# Nanobody side chains at the surface of a PqqD family protein

The target was a PqqD family protein from Demequina: MTNPATASALHRAQGLAHVDHDDYTVVLNLPRLQEQQSPYIFDGTSFAIWNLIDGTRTQEQIAAELADTYGAPRDQVAPDVDAFIAQLLDLGLVTHDPPSDGSVTPVK

The starting nanobody, numbered sequentially along its chain, was: QVQLVESGGGVVQPGRSLRLSCAASGFPFRFSAMGWYRQAPGKQRELVARIEALSGITNYADSVKGRFTISRDNSKNTMYLQMNSLKPEDTAVYYCAAKSTVSSTREFNYWGQGTQVTVSS

Computed backbone of the complex, before any changes:
């Protein structure tokens, strides 16, 4: 049974500031900065998942790609991917909403 | 709640072996890098071995290479340290450590209580 929210592609939230390195990234959620006491750092597996979140993959596709990459059964990888994505959603770092919401062209 | 519980420490003679275990709960174990640290009396805590989450890539301190082996069993949420050819300088409290999946640091931020390993003749 497919939940419509999990069947749509995942996007990084708008308004994030980030500094990318070869094997990790540092992220600030500028719209929620008052709720964020320190920058988030993604490295290792978190970095791999974060790099797959680019508007082209559903949560299920992310789990499948990680399972293939690491030679692990999808049903063993998927629960942990689901938990990590839930954390990112709670923190406002990812969304199912397309990125066009913040673009307003003045016509004045 | 995150818990890391070490076991398997003890008193052994030089040249013998021990296997430490770290039972983990309360976090996505499969996505957390883990490691073993040790602290001898009067010394700073030092990394002994680390193991990456899904890739399983391992790293060791030079002083233990070829003698110690870190491993993990993701089906049991347990990390291990096999310590062979033990020497008196391996005497320390050994700590299990883990890294949260969303973190403000690249360092380990969850720690166990430690288990004592004593190597003496």
């Amino acid at each position: 049974m497919t939940n419509p929210a999990t069947a749509s592609a995942l996007h990084r939230a708008q308004g994030l500031a980030h500094v990318d390195h070869d094997d990790y990234t540092v992220v600030l959620n500028l719209p929620r900065l008052q709720e964020q006491q320190s920058p988030y750092i993604f490295d290792g597996t978190s970095f791999a998942i974060w790099n797959l979140i680019d508007g082209t993959r559903t949560q299920e596709q992310i789990a499948a790609e990680l399972a293939d990459t690491y030679g692990a059964p999808r049903d063993q990888v998927a629960p942990d991917v689901d938990a990590f994505i839930a954390q990112l959603l709670d923190l406002g770092l990812v969304t199912h909403d397309p990125p066009s919401d913040g673009s307003v062209t003045p016509v004045k | 709640q995150v818990q890391l519980v070490e076991s398997g420490g003890g008193v052994v003679q030089p040249g013998r072996s021990l296997r430490l275990s770290c039972a983990a709960s309360g976090f996505p174990f499969r996505f957390s890098a883990m490691g073993w640290y040790r602290q001898a009396p009067g010394k700073q805590r030092e990394l002994v071995a680390r193991i990456e989450a899904l890739s399983g890539i391992t790293n060791y301190a030079d002083s233990v290479k070829g003698r110690f082996t870190i491993s993990r069993d993701n089906s049991k949420n347990t990390m291990y340290l096999q310590m062979n050819s033990l020497k008196p300088e391996d005497t320390a409290v050994y700590y299990c450590a883990a890294k949260s999946t969303v973190s403000s640091t690249r360092e380990f931020n969850y720690w166990g209580q430690g288990t004592q390993v004593t190597v003496s003749s």

All structures and changes in binding described here were computed predictions, not laboratory measurements.

## The binding loops and the target's helices

The first design combined Thr101→Phe, Ser104→Tyr and Thr105→Trp in the nanobody's CDR3. The modelled interface deteriorated, so the starting sequence remained the working design. Thr101 had hydrogen-bonded to target Ser46 and Gln87 and rested against Phe84, while the other positions only grazed the target. The variant could not be placed reliably, perhaps because the new rings crowded the loop.

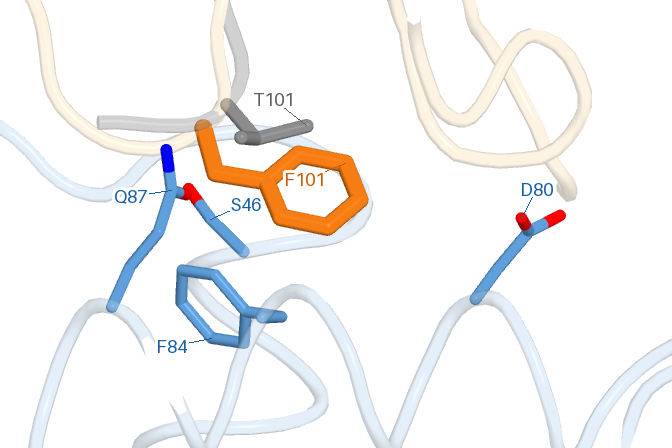
Thr101→Phe near target Ser46, Phe84 and Gln87, with the old side chain gray, the new one orange and target residues blue. Each close-up shows one of several predicted models, with close polar atoms joined by dashes; the discussion ignores those that don't recur across predictions.

Pro28→Arg, Glu52→Ser and Ser103→Leu together gave a predicted loss. Pro28 had lain against target Asp80, and Ser103 had paired backbone to backbone with target Ile41. No dependable binding geometry emerged, leaving the responsible swap unknown.

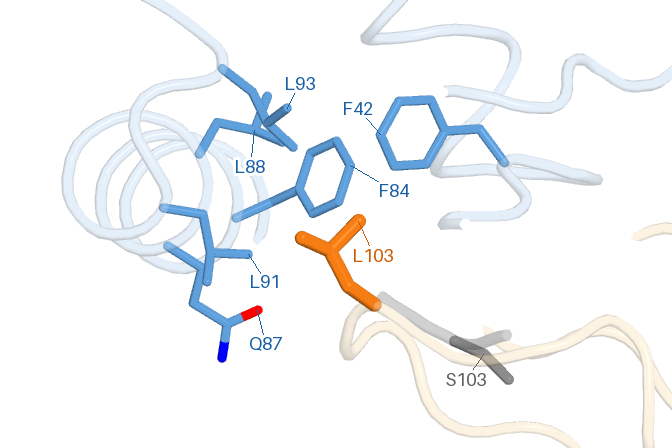
Ser103→Leu with target Phe42, Phe84, Leu88 and Leu91.

Arg30→Gln, in CDR1, was predicted to be neutral and was not kept. Glutamine gave up the salt bridge to target Asp80, but hydrogen-bonded to that residue through its backbone and still reached the backbone of target Gln76. The positive charge therefore appeared dispensable.

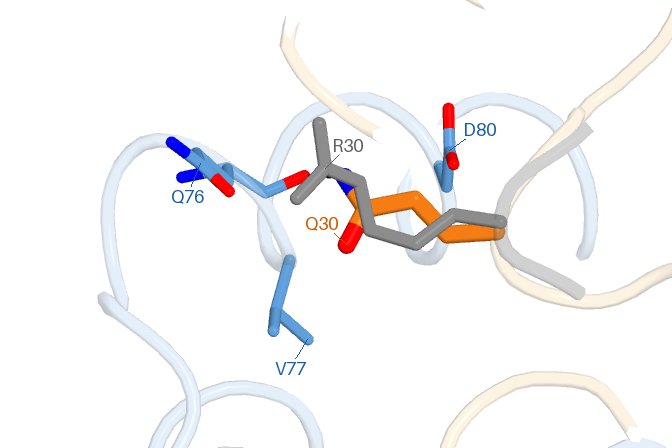
Arg30→Gln beside target Gln76, Val77 and Asp80.

With Phe31→Val, Leu54→His and Ser103→Asp, the modelled interaction got weaker. Phe31 had covered a largely nonpolar patch including target Thr45, Ile49, Val77 and Val81, and Leu54 had touched target Thr45 and Tyr70. Reduced hydrophobic cover was a plausible cause, though the new complex was too uncertain to show it.

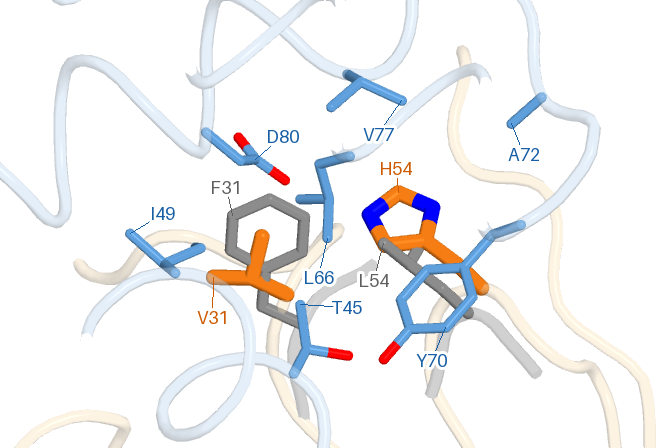
Phe31→Val and Leu54→His among target Thr45, Ile49, Tyr70 and Val77.

Val102→Trp alone was predicted to be deleterious. Valine had nestled between Tyr40 and Phe42 on a target strand and Phe84 and Gln87 on a target helix. With tryptophan the nanobody found no convincing position, suggesting that this recess could not hold so large a ring.

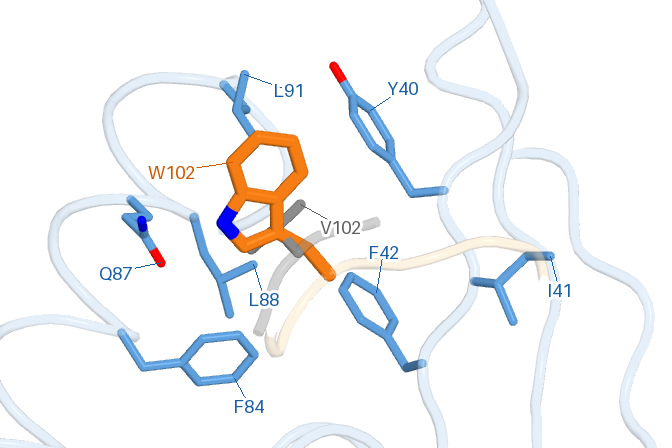
Val102→Trp, overlaid on the working design's pose, with target Tyr40, Phe42, Phe84 and Gln87.

## Around target Ile41 and Ile49

The next design carried Glu52→Ile, Ser103→Lys and Arg106→Ile, and predicted affinity fell. Arg106 had formed salt bridges with target Asp23 and Asp43 while lying along Tyr24 and Ile41. Isoleucine offered no such charge pairing, but with several swaps and no trustworthy complex, the cause stayed open.

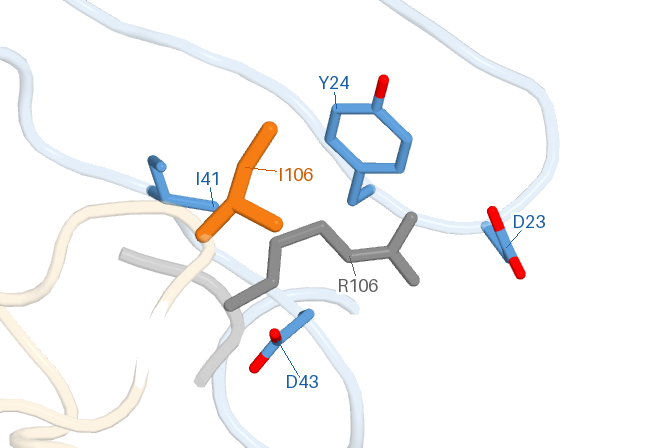
Arg106→Ile with target Asp23, Tyr24, Ile41 and Asp43.

Phe31→Gln left predicted affinity about level and was not adopted. Glutamine lost the ring's contacts with target Thr45, Ile49, Val77 and Val81, but hydrogen-bonded to the backbone of Asp80 and touched Phe84. Binder Leu54 also reached target Leu66, and these additions may have offset the losses.

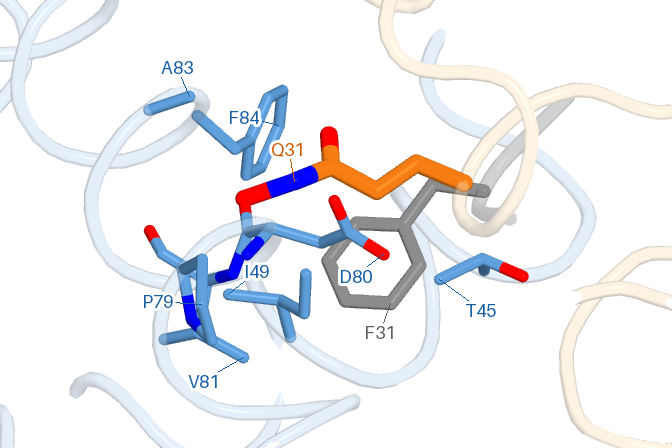
Phe31→Gln with target Thr45, Ile49, Asp80 and Phe84.

When Phe31→His, Thr105→Pro and Arg106→Asn were combined, the modelled interface deteriorated. The swaps made position 31 more polar, constrained the CDR3 backbone and removed the charge facing target Asp23 and Asp43. Any of these could have mattered, and the variant's placement was too doubtful to interpret.

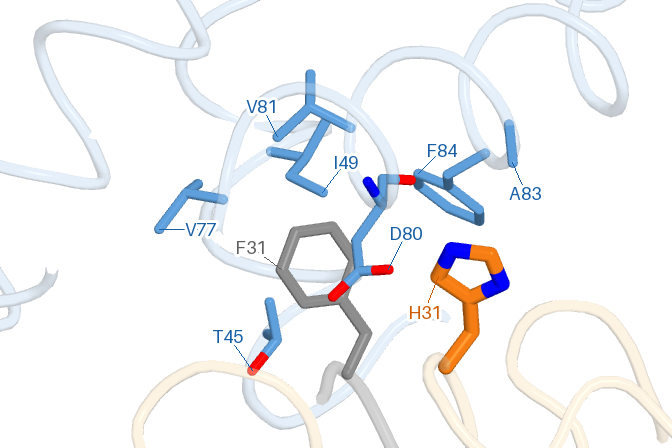
Phe31→His with target Ile49, Val77, Val81 and Phe84.

Arg30→Glu, Leu54→Ser and Thr105→Val brought a predicted loss, again without a well-defined complex. Glutamate might have been repelled by target Asp80, arginine's former partner, and serine offered less surface than leucine to target Thr45 and Tyr70.

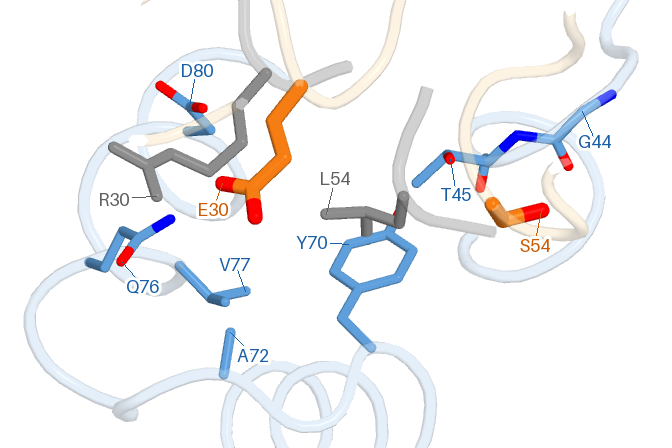
Leu54→Ser and Arg30→Glu near target Thr45, Tyr70, Gln76 and Asp80.

Arg106→Phe was predicted to be neutral, and the working design kept arginine. The ring lay against target Tyr24, Ile41 and Asp43 without the salt bridges, while the backbone of binder Arg30 gained a hydrogen bond to target Asp80. Broad packing apparently could stand in for charge at position 106.

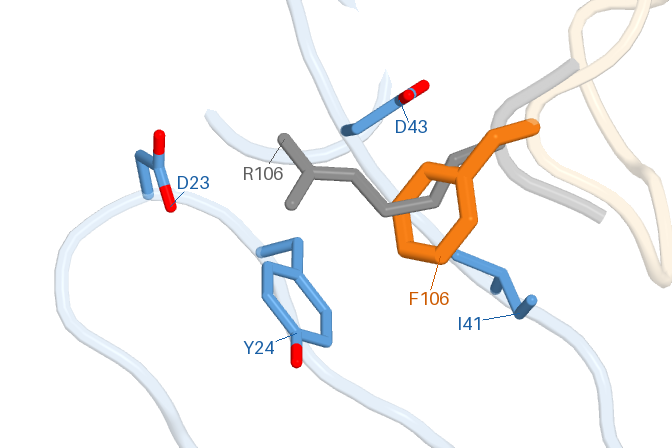
Arg106→Phe beside target Asp23, Tyr24, Ile41 and Asp43.

## CDR2, CDR1 and the surface beside target Gly44

Glu52→Arg, Ser55→Ala and Ser103→Pro weakened the modelled interaction. Ser55 had touched target Tyr70, and Ser103 had shared a backbone hydrogen bond with target Ile41. Proline, rigid and lacking an amide hydrogen, may have disturbed that pairing, but it was not tested alone and no reliable structure resulted.

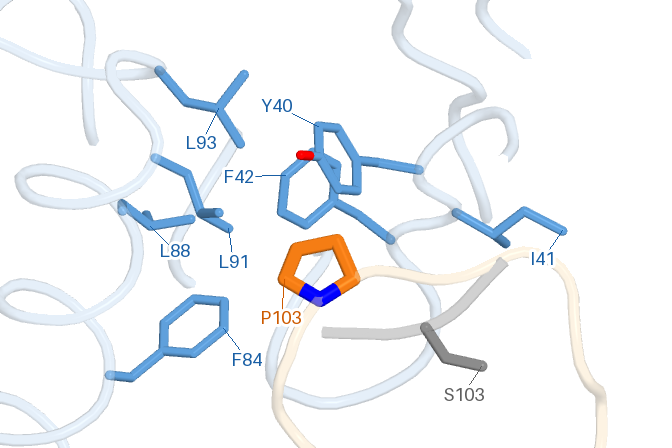
Ser103→Pro with target Tyr40, Ile41 and Phe42.

With Phe31→Lys, predicted affinity fell, and the nanobody's orientation became uncertain. Since uncharged glutamine had been tolerated, polarity alone seemed an unlikely cause. More probably, a full charge was costly in the ring's former site beside target Ile49 and Val81.

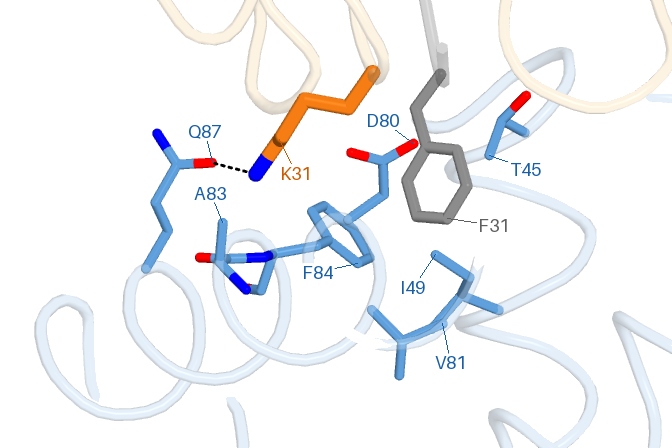
Phe31→Lys with target Ile49, Asp80, Val81 and Phe84.

Glu52→Asp made essentially no difference to the modelled interface and was set aside. Glutamate had only brushed target Gly44, and the shorter aspartate made no consistent contact, so there was probably little to lose.

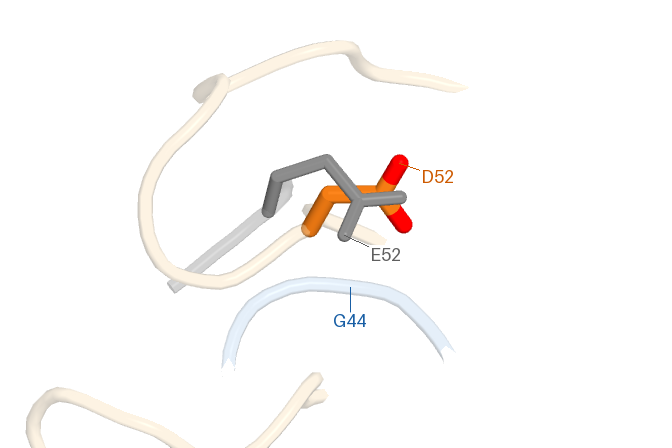
Glu52→Asp near target Gly44.

Phe31→Leu produced a large predicted gain and became the working design. Leucine kept the contacts with target Thr45, Ile49, Asp80 and Val81, exchanging Val77 for Phe84. The backbones of binder Phe29 and Arg30 also gained hydrogen bonds to target Asp80. A smaller, still hydrophobic side chain seemingly let CDR1 settle against the helix while covering the patch that glutamine had vacated.

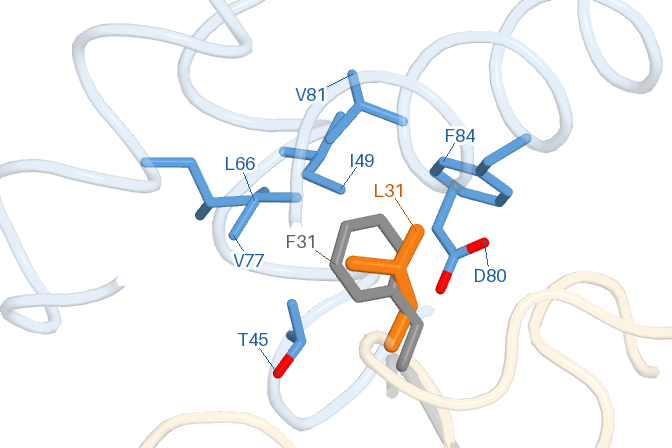
Phe31→Leu among target Thr45, Ile49, Asp80, Val81 and Phe84.

## CDR3 along target Ser38 to Asp43

Lys99→Asn, made on the Leu31 background, caused a large predicted loss. Lysine had formed a salt bridge with target Asp43, which the shorter, uncharged asparagine scarcely reached. This isolated swap pointed to the charge pair as a major support of the interface.

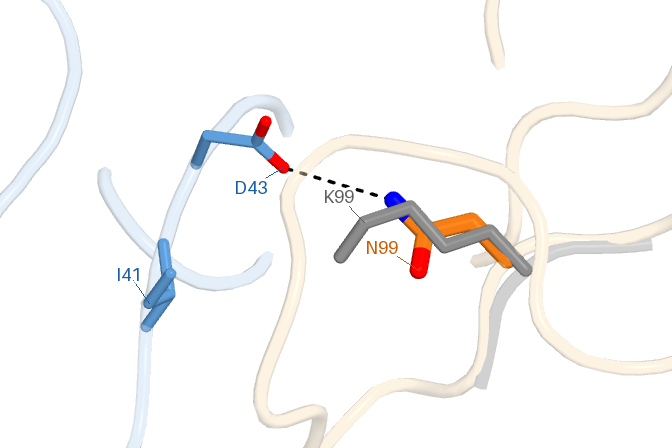
Lys99→Asn with target Ile41 and Asp43.

Leu54→Tyr, Val102→Leu and Arg106→Trp were jointly predicted to be deleterious. Tyr54 left target Thr45 and Leu66 for Ala72, Val77 and a hydrogen bond to Asp80. Leu102 added contacts with target Phe42 and Leu88, while Trp106 kept arginine's packing without its salt bridge. Meanwhile, binder Pro28 and Phe29 lost contacts with target Asp80, and Arg30 lost its hydrogen bond to target Gln76. Tyrosine may thus have intruded on CDR1, at a cost the new contacts did not repay.

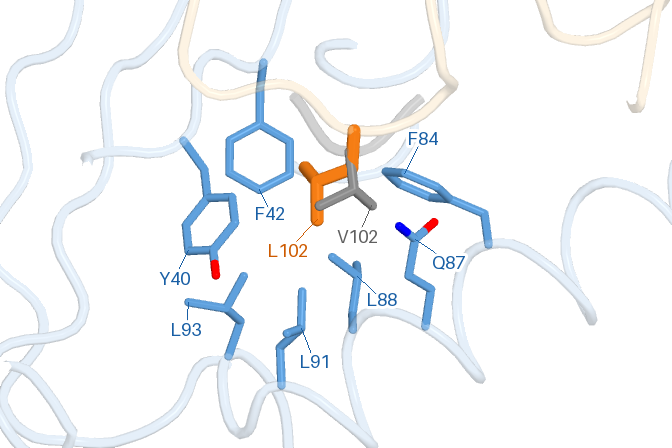
Val102→Leu with target Tyr40, Phe42, Phe84, Gln87 and Leu88.

With Arg30→Ser, Val102→Ile and Ser104→Thr, the modelled interface improved, and all three joined Leu31 in the working design. Ser30 hydrogen-bonded to target Asp80 through side chain and backbone, giving up the salt bridge and the contact with Gln76. Ile102 kept valine's contacts and extended to target Leu88 and Leu91. Thr104 settled against target Ser38, though binder Thr101 lost its hydrogen bond to target Gln87. Fuller packing of the recess was a reasonable explanation, but no swap could be credited individually.

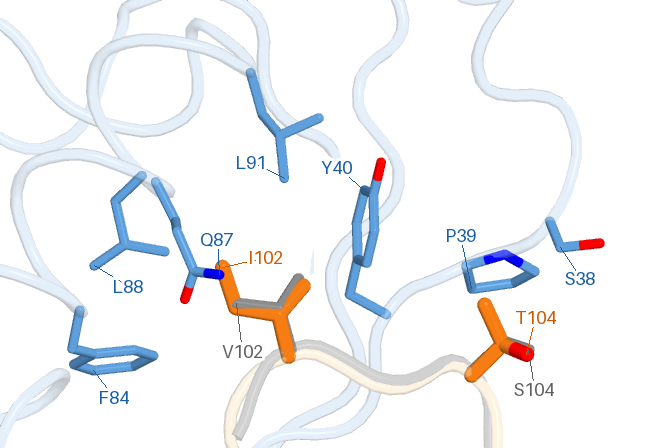
Val102→Ile and Ser104→Thr with target Ser38, Tyr40, Leu88 and Leu91.

Thr104→Arg was predicted to be neutral, so threonine stayed. Arginine still touched target Ser38 and added hydrogen bonds to its backbone and to target Tyr40. The contacts did not explain the lack of gain; desolvating and ordering a long side chain may have cancelled their benefit.

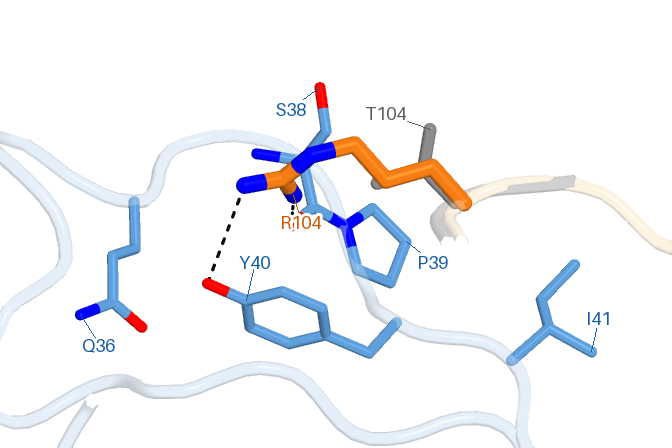
Thr104→Arg beside target Ser38, Pro39 and Tyr40.

After Lys99→Gly, Ile102→Arg and Thr104→Val, the modelled interaction got much weaker. The salt bridge to target Asp43 vanished, and Arg102 abandoned the target helix, contacting only Ser38 and Tyr40. Val104 shifted to target Pro39, and binder Arg106 came away from target Ile41. Removing Lys99 might have sufficed, given the asparagine result, although a charge at position 102 probably suited the nonpolar recess poorly too.

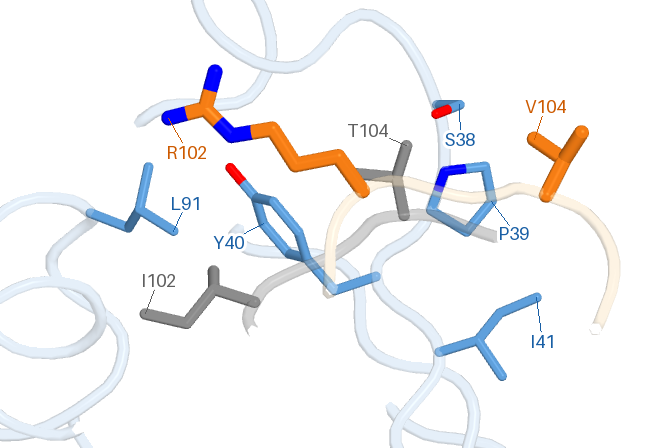
Ile102→Arg and Thr104→Val with target Ser38, Pro39 and Tyr40, the old binder overlaid on the new pose.

## The interface as a whole

The highest-ranked design carried Arg30→Ser, Phe31→Leu, Val102→Ile and Ser104→Thr. Its interface was modelled with confidence and represented a large predicted gain over the start.

Its sequence was: QVQLVESGGGVVQPGRSLRLSCAASGFPFSLSAMGWYRQAPGKQRELVARIEALSGITNYADSVKGRFTISRDNSKNTMYLQMNSLKPEDTAVYYCAAKSTISTTREFNYWGQGTQVTVSS

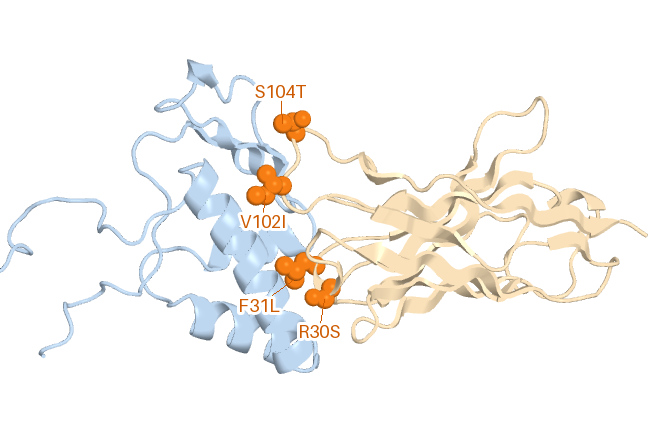
The whole final complex, with the target pale blue, the binder pale orange and side chains that differ from the start as orange spheres.

The predictions favored medium-sized aliphatic side chains on the target's nonpolar surfaces, supported by a charge pair. The clearest evidence was for binder Leu31 against target Ile49, Val81 and Phe84, and binder Lys99 opposite target Asp43. Ile102 suited the recess between target Tyr40 and the Phe84 helix, although its support, like that for Ser30 and Thr104, came from a combined design.

The favored interface also had CDR1 hydrogen-bonded to target Asp80, binder Thr101 to target Ser46, and the backbone of binder Ser103 to target Ile41, with binder Leu54 against target Thr45, Leu66 and Tyr70. Binder position 106 accepted arginine or phenylalanine, and position 30 needed no charge.

The predictions argued against lysine at 31, tryptophan at 102 and a short, uncharged residue at 99. Less firmly, because these swaps never came alone, they discouraged arginine at 102 and replacing Leu54 or Ser103.